# A nanobody against PTS glucose transporter subunit IIA

The target is subunit IIA of a glucose phosphotransferase system (PTS) from Eubacteriales. Its binding site is a hydrophobic patch with histidines alongside and acidic residues around the rim.

Target sequence: MFKSLKGMFGGKSEEVYTLVSPAKGKAVPLSEVNDPTFADGLLGKGAAVVPAEGKIHAPADGTVEMMFETKHAVSLKTEYGTEILVHVGLDTVNLKGKYYEAHVQAGDAVKAGDLLISFDIDQIKAEGYDVVTPVLVCNTDDYASVDAVTGNDVEPGDTIIKITK

Starting nanobody: QVQLQESGGGLVQAGGSLRLSCAGSGRTSRVYVMAWFRQAPGKEREFVSSITSFGGSTVYRDSVKGRFTIARDNAANAVYLQMNSLKPEDTAVYYCAASLDFDSFYYWGQGTQVTVSS

Backbone model:
Amino acid sequence: MFKSLKGMFGGKSEEVYTLVSPAKGKAVPLSEVNDPTFADGLLGKGAAVVPAEGKIHAPADGTVEMMFETKHAVSLKTEYGTEILVHVGLDTVNLKGKYYEAHVQAGDAVKAGDLLISFDIDQIKAEGYDVVTPVLVCNTDDYASVDAVTGNDVEPGDTIIKITK
Amino acid sequence: QVQLQESGGGLVQAGGSLRLSCAGSGRTSRVYVMAWFRQAPGKEREFVSSITSFGGSTVYRDSVKGRFTIARDNAANAVYLQMNSLKPEDTAVYYCAASLDFDSFYYWGQGTQVTVSS
Repeated sequence: MFKSLKGMFGGKSEEVYTLVSPAKGKAVPLSEVNDPTFADGLLGKGAAVVPAEGKIHAPADGTVEMMFETKHAVSLKTEYGTEILVHVGLDTVNLKGKYYEAHVQAGDAVKAGDLLISFDIDQIKAEGYDVVTPVLVCNTDDYASVDAVTGNDVEPGDTIIKITK
Repeated sequence: QVQLQESGGGLVQAGGSLRLSCAGSGRTSRVYVMAWFRQAPGKEREFVSSITSFGGSTVYRDSVKGRFTIARDNAANAVYLQMNSLKPEDTAVYYCAASLDFDSFYYWGQGTQVTVSS
């Protein structure tokens, strides 16, 4: 094992953090989301998941920084400093919390895979909303790269984002 | 409602600096994102920078990265834009914007003019 070799080269190691899918569904490029604020990267790079089930799981270990009052979005911060936003649906703030249930609150510690939000996909779609779920690295500019892994069906726990420090 | 008031614009020579301020008032406890946009005459309004309230994460337009710094005072619901190494192409009206959701900027200031002479 070349542990000592990495140390000998001055401490610049390739660190890759992973974020896993918050939902069962299909991982799609963030650029395909029909919302310019997400698609144009105004709030960070990432991926999106088109959910097949109404459950959002933590995409990494960390602490809940914000559960939005309307429960359609949640932010986490990892121990290594990555800020993650999971935003369930587009324009879904306008549902005013209807069809969403939070299972965590700000300050809670979570592990990847922990349930964060339940939501009713069918009712949200029936009201005319898209349920596509952006997953953003809000501090994208802190990293050398943020790369999405998309095009596949995913389960909670499957990698959808790779972050290179 | 949220009301936003920009200040700090003006005339500056290329290579100079300005610091813009934006003070928020009203129902500001739910402002999750604040941002700066700009609009030059005859052009579309364009994103400059954003900052989140819940972790202070920032995003910059590529053309200003390394020259501009956004900062936020969450207690004052204020956002600042430090603009260094200004270029004539930075000439625009600069707007402060706020979101009570992540993906919608419904609250806008009146703008402050920045003019960079060569």

Every structure here is a model, and every outcome is computed from such models, not measured. Residues are numbered sequentially along each chain, not by an antibody scheme.

Initially, the nanobody's Phe54 and Phe102 cover the patch, and its framework reaches the target's Leu42 and Asp141. Each mutant is made from the best design so far, the incumbent, and compared with it.

## 1. R30G+F54Y

Arg30, in CDR1, forms a salt bridge with target Glu69, while Phe54, in CDR2, rests on target Met66, Phe68 and Ser75. If tested, this mutant should come out level with the incumbent, which stays.

Gly30 makes no lasting contact, and Tyr54 trades target Phe68 for Glu65 and Glu83. The salt bridge may be worth little, or the tyrosine may offset its loss.

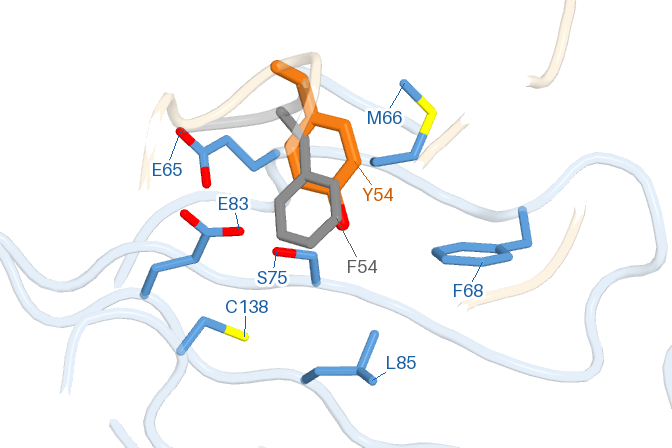
F54Y near target Met66, Phe68 and Glu83, with the old side chain gray, the new one orange and target residues blue. Dashes in these pictures mark polar contacts in a single prediction; the description keeps to bonds found in a majority of the models.

## 2. S104R+Y106F

In CDR3, Ser104 grazes target Asp91, and Tyr106 has no regular partner. The binder bearing both changes is predicted to outperform the incumbent and takes its place.

Arg104 forms salt bridges with target Asp35 and Asp91, while Phe106 remains unengaged. A positive charge on this acidic rim is the likelier source of the gain, though neither change is tried alone.

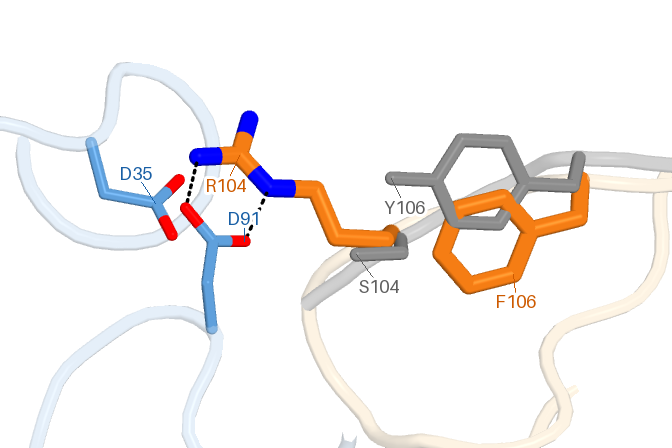
S104R+Y106F with target Asp35 and Asp91.

## 3. Y32M+G55P

Tyr32, in CDR1, lies against target Met66 and Phe68 and hydrogen-bonds to the Glu69 backbone. The backbone of Gly55, in CDR2, bonds to target Glu83. When these changes are introduced, predicted binding declines sharply.

Met32 loses touch with the target. Pro55 meets Glu83 but has no amide hydrogen to donate, and the binder's Arg30 salt bridge also breaks. Proline may distort the loop, although its share of the loss is unknown.

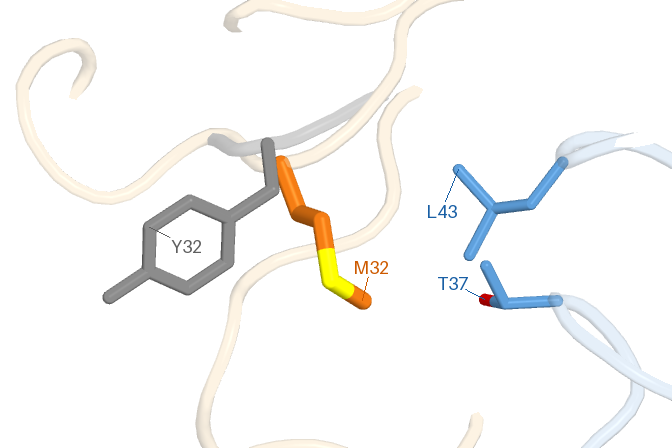
Y32M with target Thr37 and Leu43, the old binder laid onto the new pose.

## 4. R30I+F54Y

Arg30 pairs with target Glu69, and Phe54 touches target Met66, Phe68, Ser75 and Glu83. If tested, this combination should fall behind the incumbent.

Ile30 only brushes Glu69, and Tyr54 retains just Met66. Unlike in mutant 1, the tyrosine finds no new partners, which may leave the missing salt bridge uncompensated.

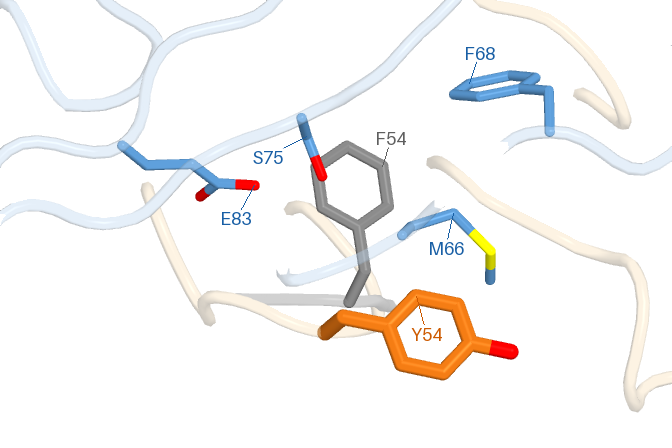
F54Y among target Met66, Phe68, Ser75 and Glu83.

## 5. Y32D+F54W

Tyr32 and Phe54 share the target's Met66 and Phe68. The binder bearing these replacements is expected to underperform the incumbent.

Trp54 spreads across target Glu65, Phe68 and Leu85 and hydrogen-bonds to Ser75 and Glu83. Asp32, however, hardly reaches Phe68, and binder Arg30 and Asp101 lose their bonds to target Glu69 and His72. Added negative charge near an acidic rim may outweigh anything the larger ring offers.

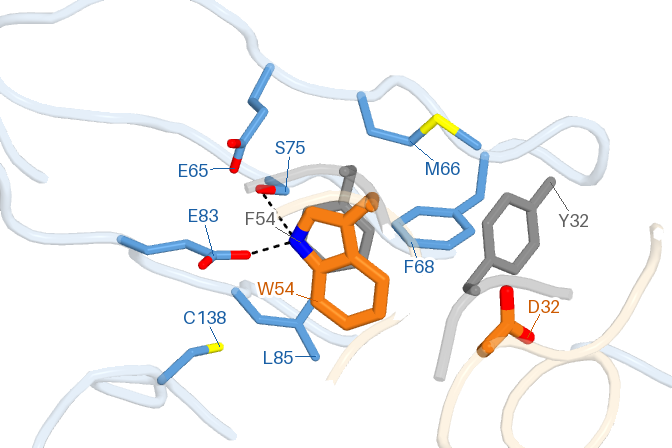
F54W and Y32D with target Glu65, Met66, Phe68, Ser75 and Glu83.

## 6. D103N

Asp103, in CDR3, lies against target Asp35, Thr37 and Phe38, bonding to Thr37 through its backbone and also to His87. It sits close to the like charges of target Asp35 and Asp91. When D103N is introduced, modelled binding declines.

Asn103 touches only target Val93, and binder Asp101 loses its histidine bonds. Removing an apparent repulsion does not pay, perhaps because the aspartate helps position the loop.

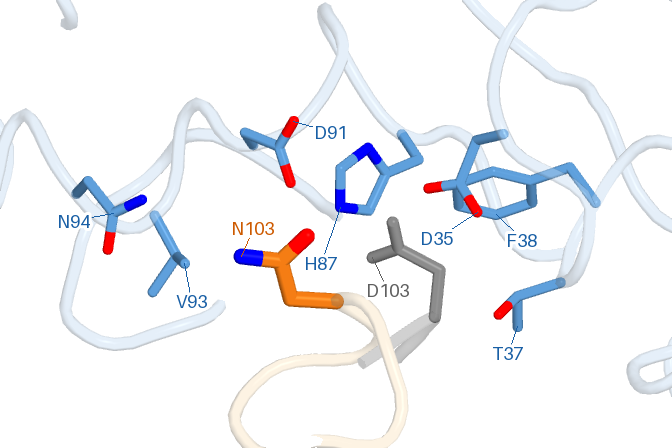
D103N with target Asp35, Thr37, His87, Asp91 and Val93.

## 7. Y32F+F106Y

Tyr32 bonds to the backbone of target Glu69, while Phe106 has no settled contact. If this exchange of hydroxyls is tested, it should come out behind the incumbent.

Phe32 keeps target Met66 and Phe68 but loses the hydrogen bond, and Tyr106 merely skims target Asp91. The lost bond may matter in this setting, but position 106 could also contribute.

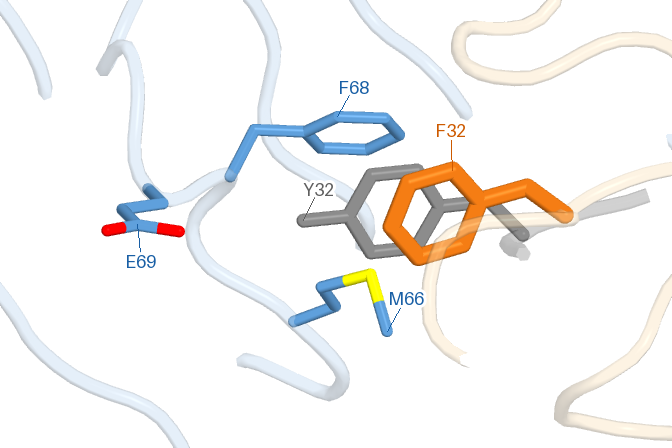
Y32F beside target Met66, Phe68 and Glu69.

## 8. D101G

Asp101, in CDR3, hydrogen-bonds to target His72 and His87 and touches Val93. The binder bearing D101G is predicted to outperform the incumbent and succeeds it.

Gly101 bonds to both histidines through its backbone. Binder Phe105 reaches target Asp91, and binder Asp103 no longer crowds target Asp35, though Arg104 loses its bridge there. Glycine probably preserves the polar pairing without the cost of burying a carboxylate against an acidic protein.

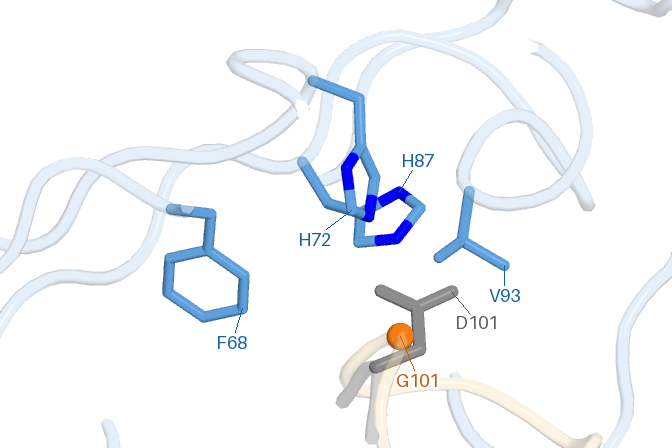
D101G with target Phe68, His72, His87 and Val93.

## 9. V33L

Val33, in CDR1, rests against target Leu43. When V33L is introduced, predicted binding declines.

Leu33 reaches the same partner, but binder Phe102 and Phe105 lose target Leu136 and Asp91, respectively. The longer side chain may nudge CDR3 out of place.

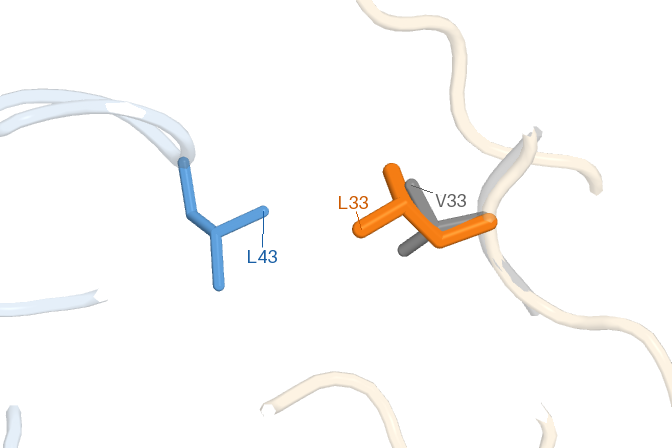
V33L beside target Leu43.

## 10. V33L+F54Y

Val33 touches target Leu43, and Phe54 now spans target Glu65, Met66, Phe68, Ser75 and Glu83. If tested, this pair should come out far behind the incumbent.

The CDR3 losses of mutant 9 recur, Tyr54 holds only Met66, and binder Tyr32 loses its bond to target Glu69. Since V33L alone costs less, the tyrosine appears to add a penalty in this background.

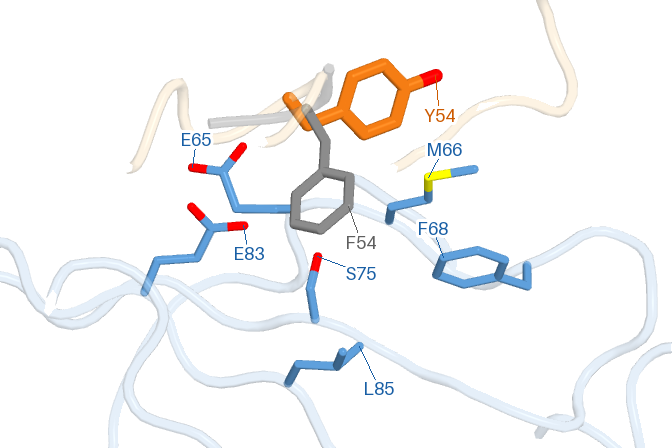
F54Y with target Glu65, Met66, Phe68, Ser75 and Glu83.

## 11. Y32G+S53W

Tyr32 engages target Met66, Phe68 and Glu69, whereas Ser53, in CDR2, has no stable partner. The binder bearing both changes is predicted to outperform the incumbent and becomes the new one.

Neither new residue makes a sustained target contact. Instead, binder Thr52 and Ser57 gain contacts with target Glu83, and binder Phe102 exchanges target Leu43 for Met66, while Gly101 lets go of target His87. Removing one ring and adding another may reseat the loops, but the contacts do not fully explain the gain.

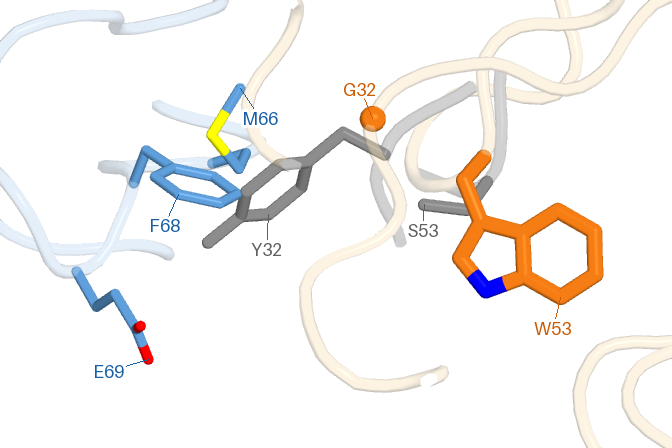
Y32G+S53W near target Met66, Phe68 and Glu69.

## 12. T52I+F54Y

Thr52, in CDR2, hydrogen-bonds to target Glu83 and touches Cys138, while Phe54 covers target Met66 and Phe68. When these changes are introduced, modelled binding holds steady, and the incumbent remains.

Tyr54 keeps both partners. Ile52 gives up Glu83 but retains Cys138 and reaches target Leu43, so hydrophobic contact plausibly compensates for the hydrogen bond.

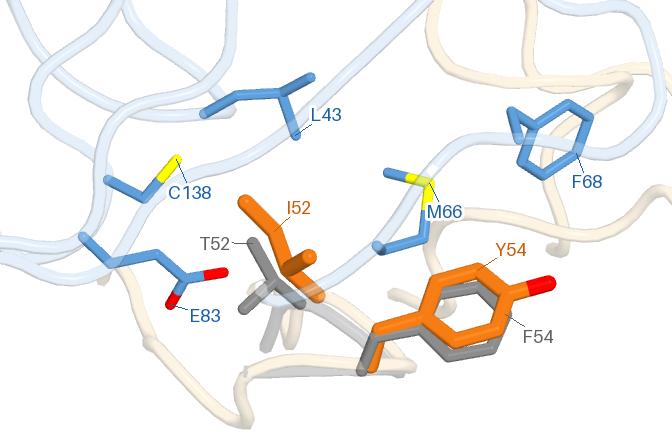
T52I+F54Y with target Leu43, Met66, Phe68, Glu83 and Cys138.

## 13. F54Y+D103S

Phe54 lies on target Met66 and Phe68, and Asp103 now touches target Val93, still near Asp91. If tested, this mutant should trail the incumbent by a wide margin.

Tyr54 keeps its partners, and Ser103 hydrogen-bonds to Asp91. Yet binder Thr52 and Ser57 loosen their hold on target Glu83. As with D103N, losing the aspartate may shift the wider interface.

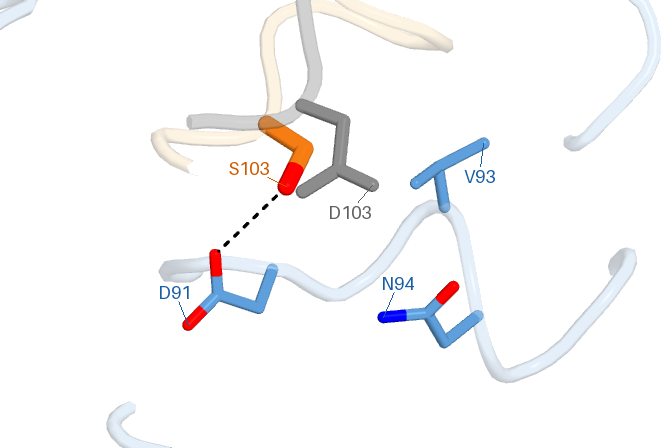
D103S with target Asp91, Val93 and Asn94.

## 14. F54Y

Phe54, against target Met66 and Phe68, is here changed alone. The binder bearing F54Y is expected to perform like the incumbent, which is retained.

Tyr54 keeps only Met66, at no evident cost. This points to D103S, alone or in concert with the tyrosine, as the cause of mutant 13's decline.

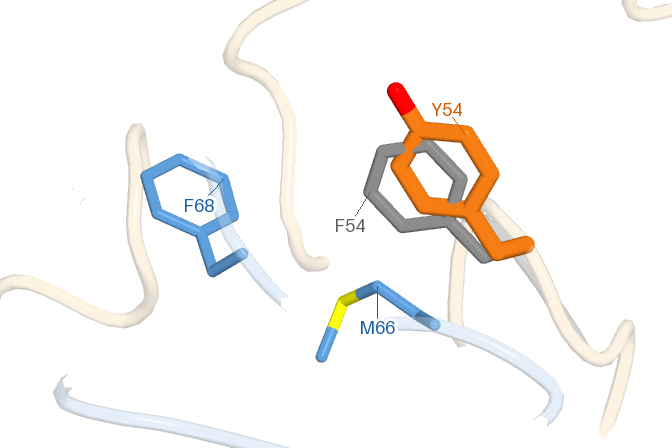
F54Y beside target Met66 and Phe68.

## 15. S57T+L100V

Ser57, in CDR2, bonds to target Glu83 through both backbone and side chain, and touches Cys138 and Asn139. Leu100, in CDR3, just reaches target Val93. When both changes are introduced, predicted binding declines.

Thr57 keeps these neighbors but not the hydrogen bonds, and binder Thr52 disengages from Glu83 and Cys138. Val100 remains peripheral. Threonine's extra methyl may disturb a tight polar network, though the changes are not separated.

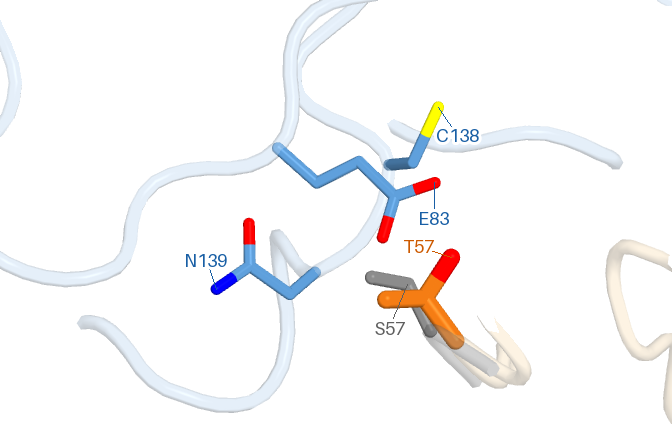
S57T with target Glu83, Cys138 and Asn139.

## 16. S50L+G101T

Ser50, in CDR2, bonds to the backbone of target Leu42, and the Gly101 backbone bonds to target His72. If tested, this pair should come out far behind the incumbent.

Leu50 trades its bond for contact with target Leu42 and Leu43. Thr101 touches target Phe68 and Val93 and bonds to His72 and His87. Elsewhere, binder Val33 loses target Leu43, Phe102 returns from target Met66 to Leu43, and Ser57 loses its backbone bond to target Glu83. Bulk at either position may displace better interactions.

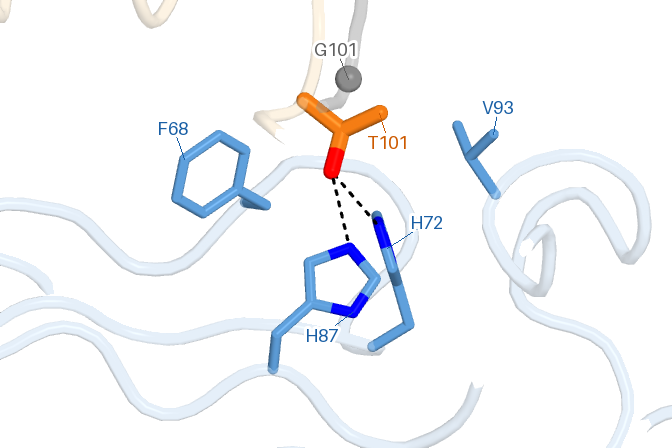
G101T with target Phe68, His72, His87 and Val93.

## 17. T58L+F106Y

Thr58, in CDR2, lightly touches target Cys138, Asn139 and Asp141, while Phe106 now skims target Thr37 and Leu42. The binder bearing these changes is predicted to underperform the incumbent.

Leu58 stays marginal, Tyr106 loses contact, and binder Thr52 and Ser57 again slacken around target Glu83. Any effect seems indirect, and the contacts do not show which change is responsible.

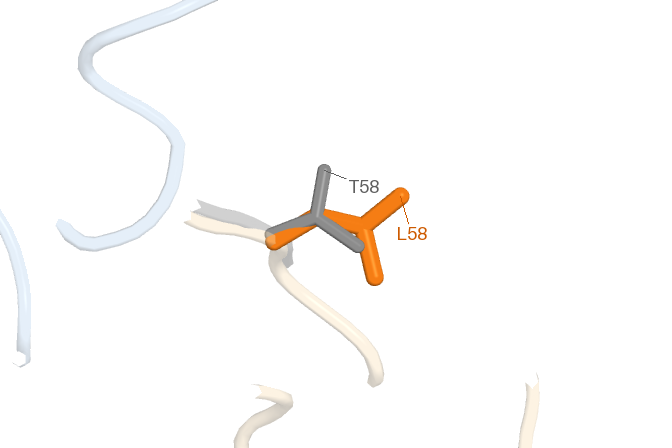
T58L, with no target residue close enough to be drawn.

## The resulting design

The best design is mutant 11, carrying Y32G+S53W+D101G+S104R+Y106F. It is predicted to bind far better than the starting nanobody, with a confidently modelled interface.

Final nanobody: QVQLQESGGGLVQAGGSLRLSCAGSGRTSRVGVMAWFRQAPGKEREFVSSITWFGGSTVYRDSVKGRFTIARDNAANAVYLQMNSLKPEDTAVYYCAASLGFDRFFYWGQGTQVTVSS

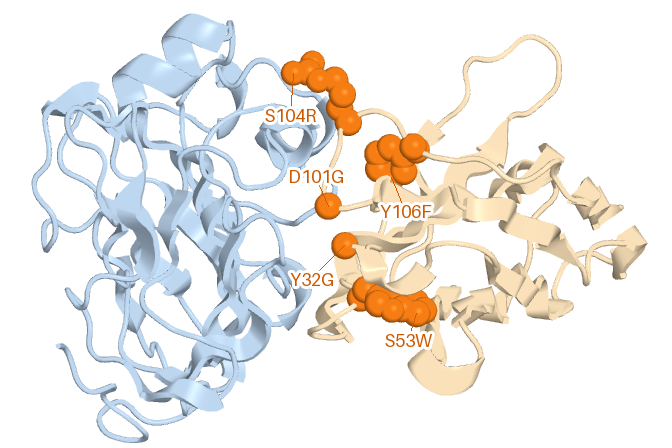
The final complex, with the target pale blue, the binder pale orange and side chains that differ from the start as orange spheres.

## What the target wants

The predictions favor aromatic rings on the hydrophobic patch: binder Phe102 against target Met66, Ala73, Leu85 and His87, and Phe54 against Met66 and Phe68. Tyrosine at 54 is tolerated in the final background but offers no gain. The binder's Val33, Phe47 and Val59 cover target Leu42 and Leu43.

At the acidic rim, the favored design uses positive charges. Binder Arg104 pairs with target Asp35 and Asp91, Arg30 with Glu69, and Lys65 with Asp141, which also bonds to the binder's Tyr60 backbone. Closer in, small residues are preferred: binder Gly101 at target His72, Ser50 at the Leu42 backbone, and Ser57 at Glu83. Position 52 accepts threonine or isoleucine, and glycine at 32 is favored together with tryptophan at 53.

The predictions argue against leucine at 33 and against replacing Asp103 with asparagine or serine, despite the like charge nearby. Less certainly, since they appear only in pairs, they disfavor proline at 55, aspartate at 32, tyrosine at 106 and added bulk at 50, 57 or 101. A new local contact seems worthwhile only when the neighboring loops keep their hold.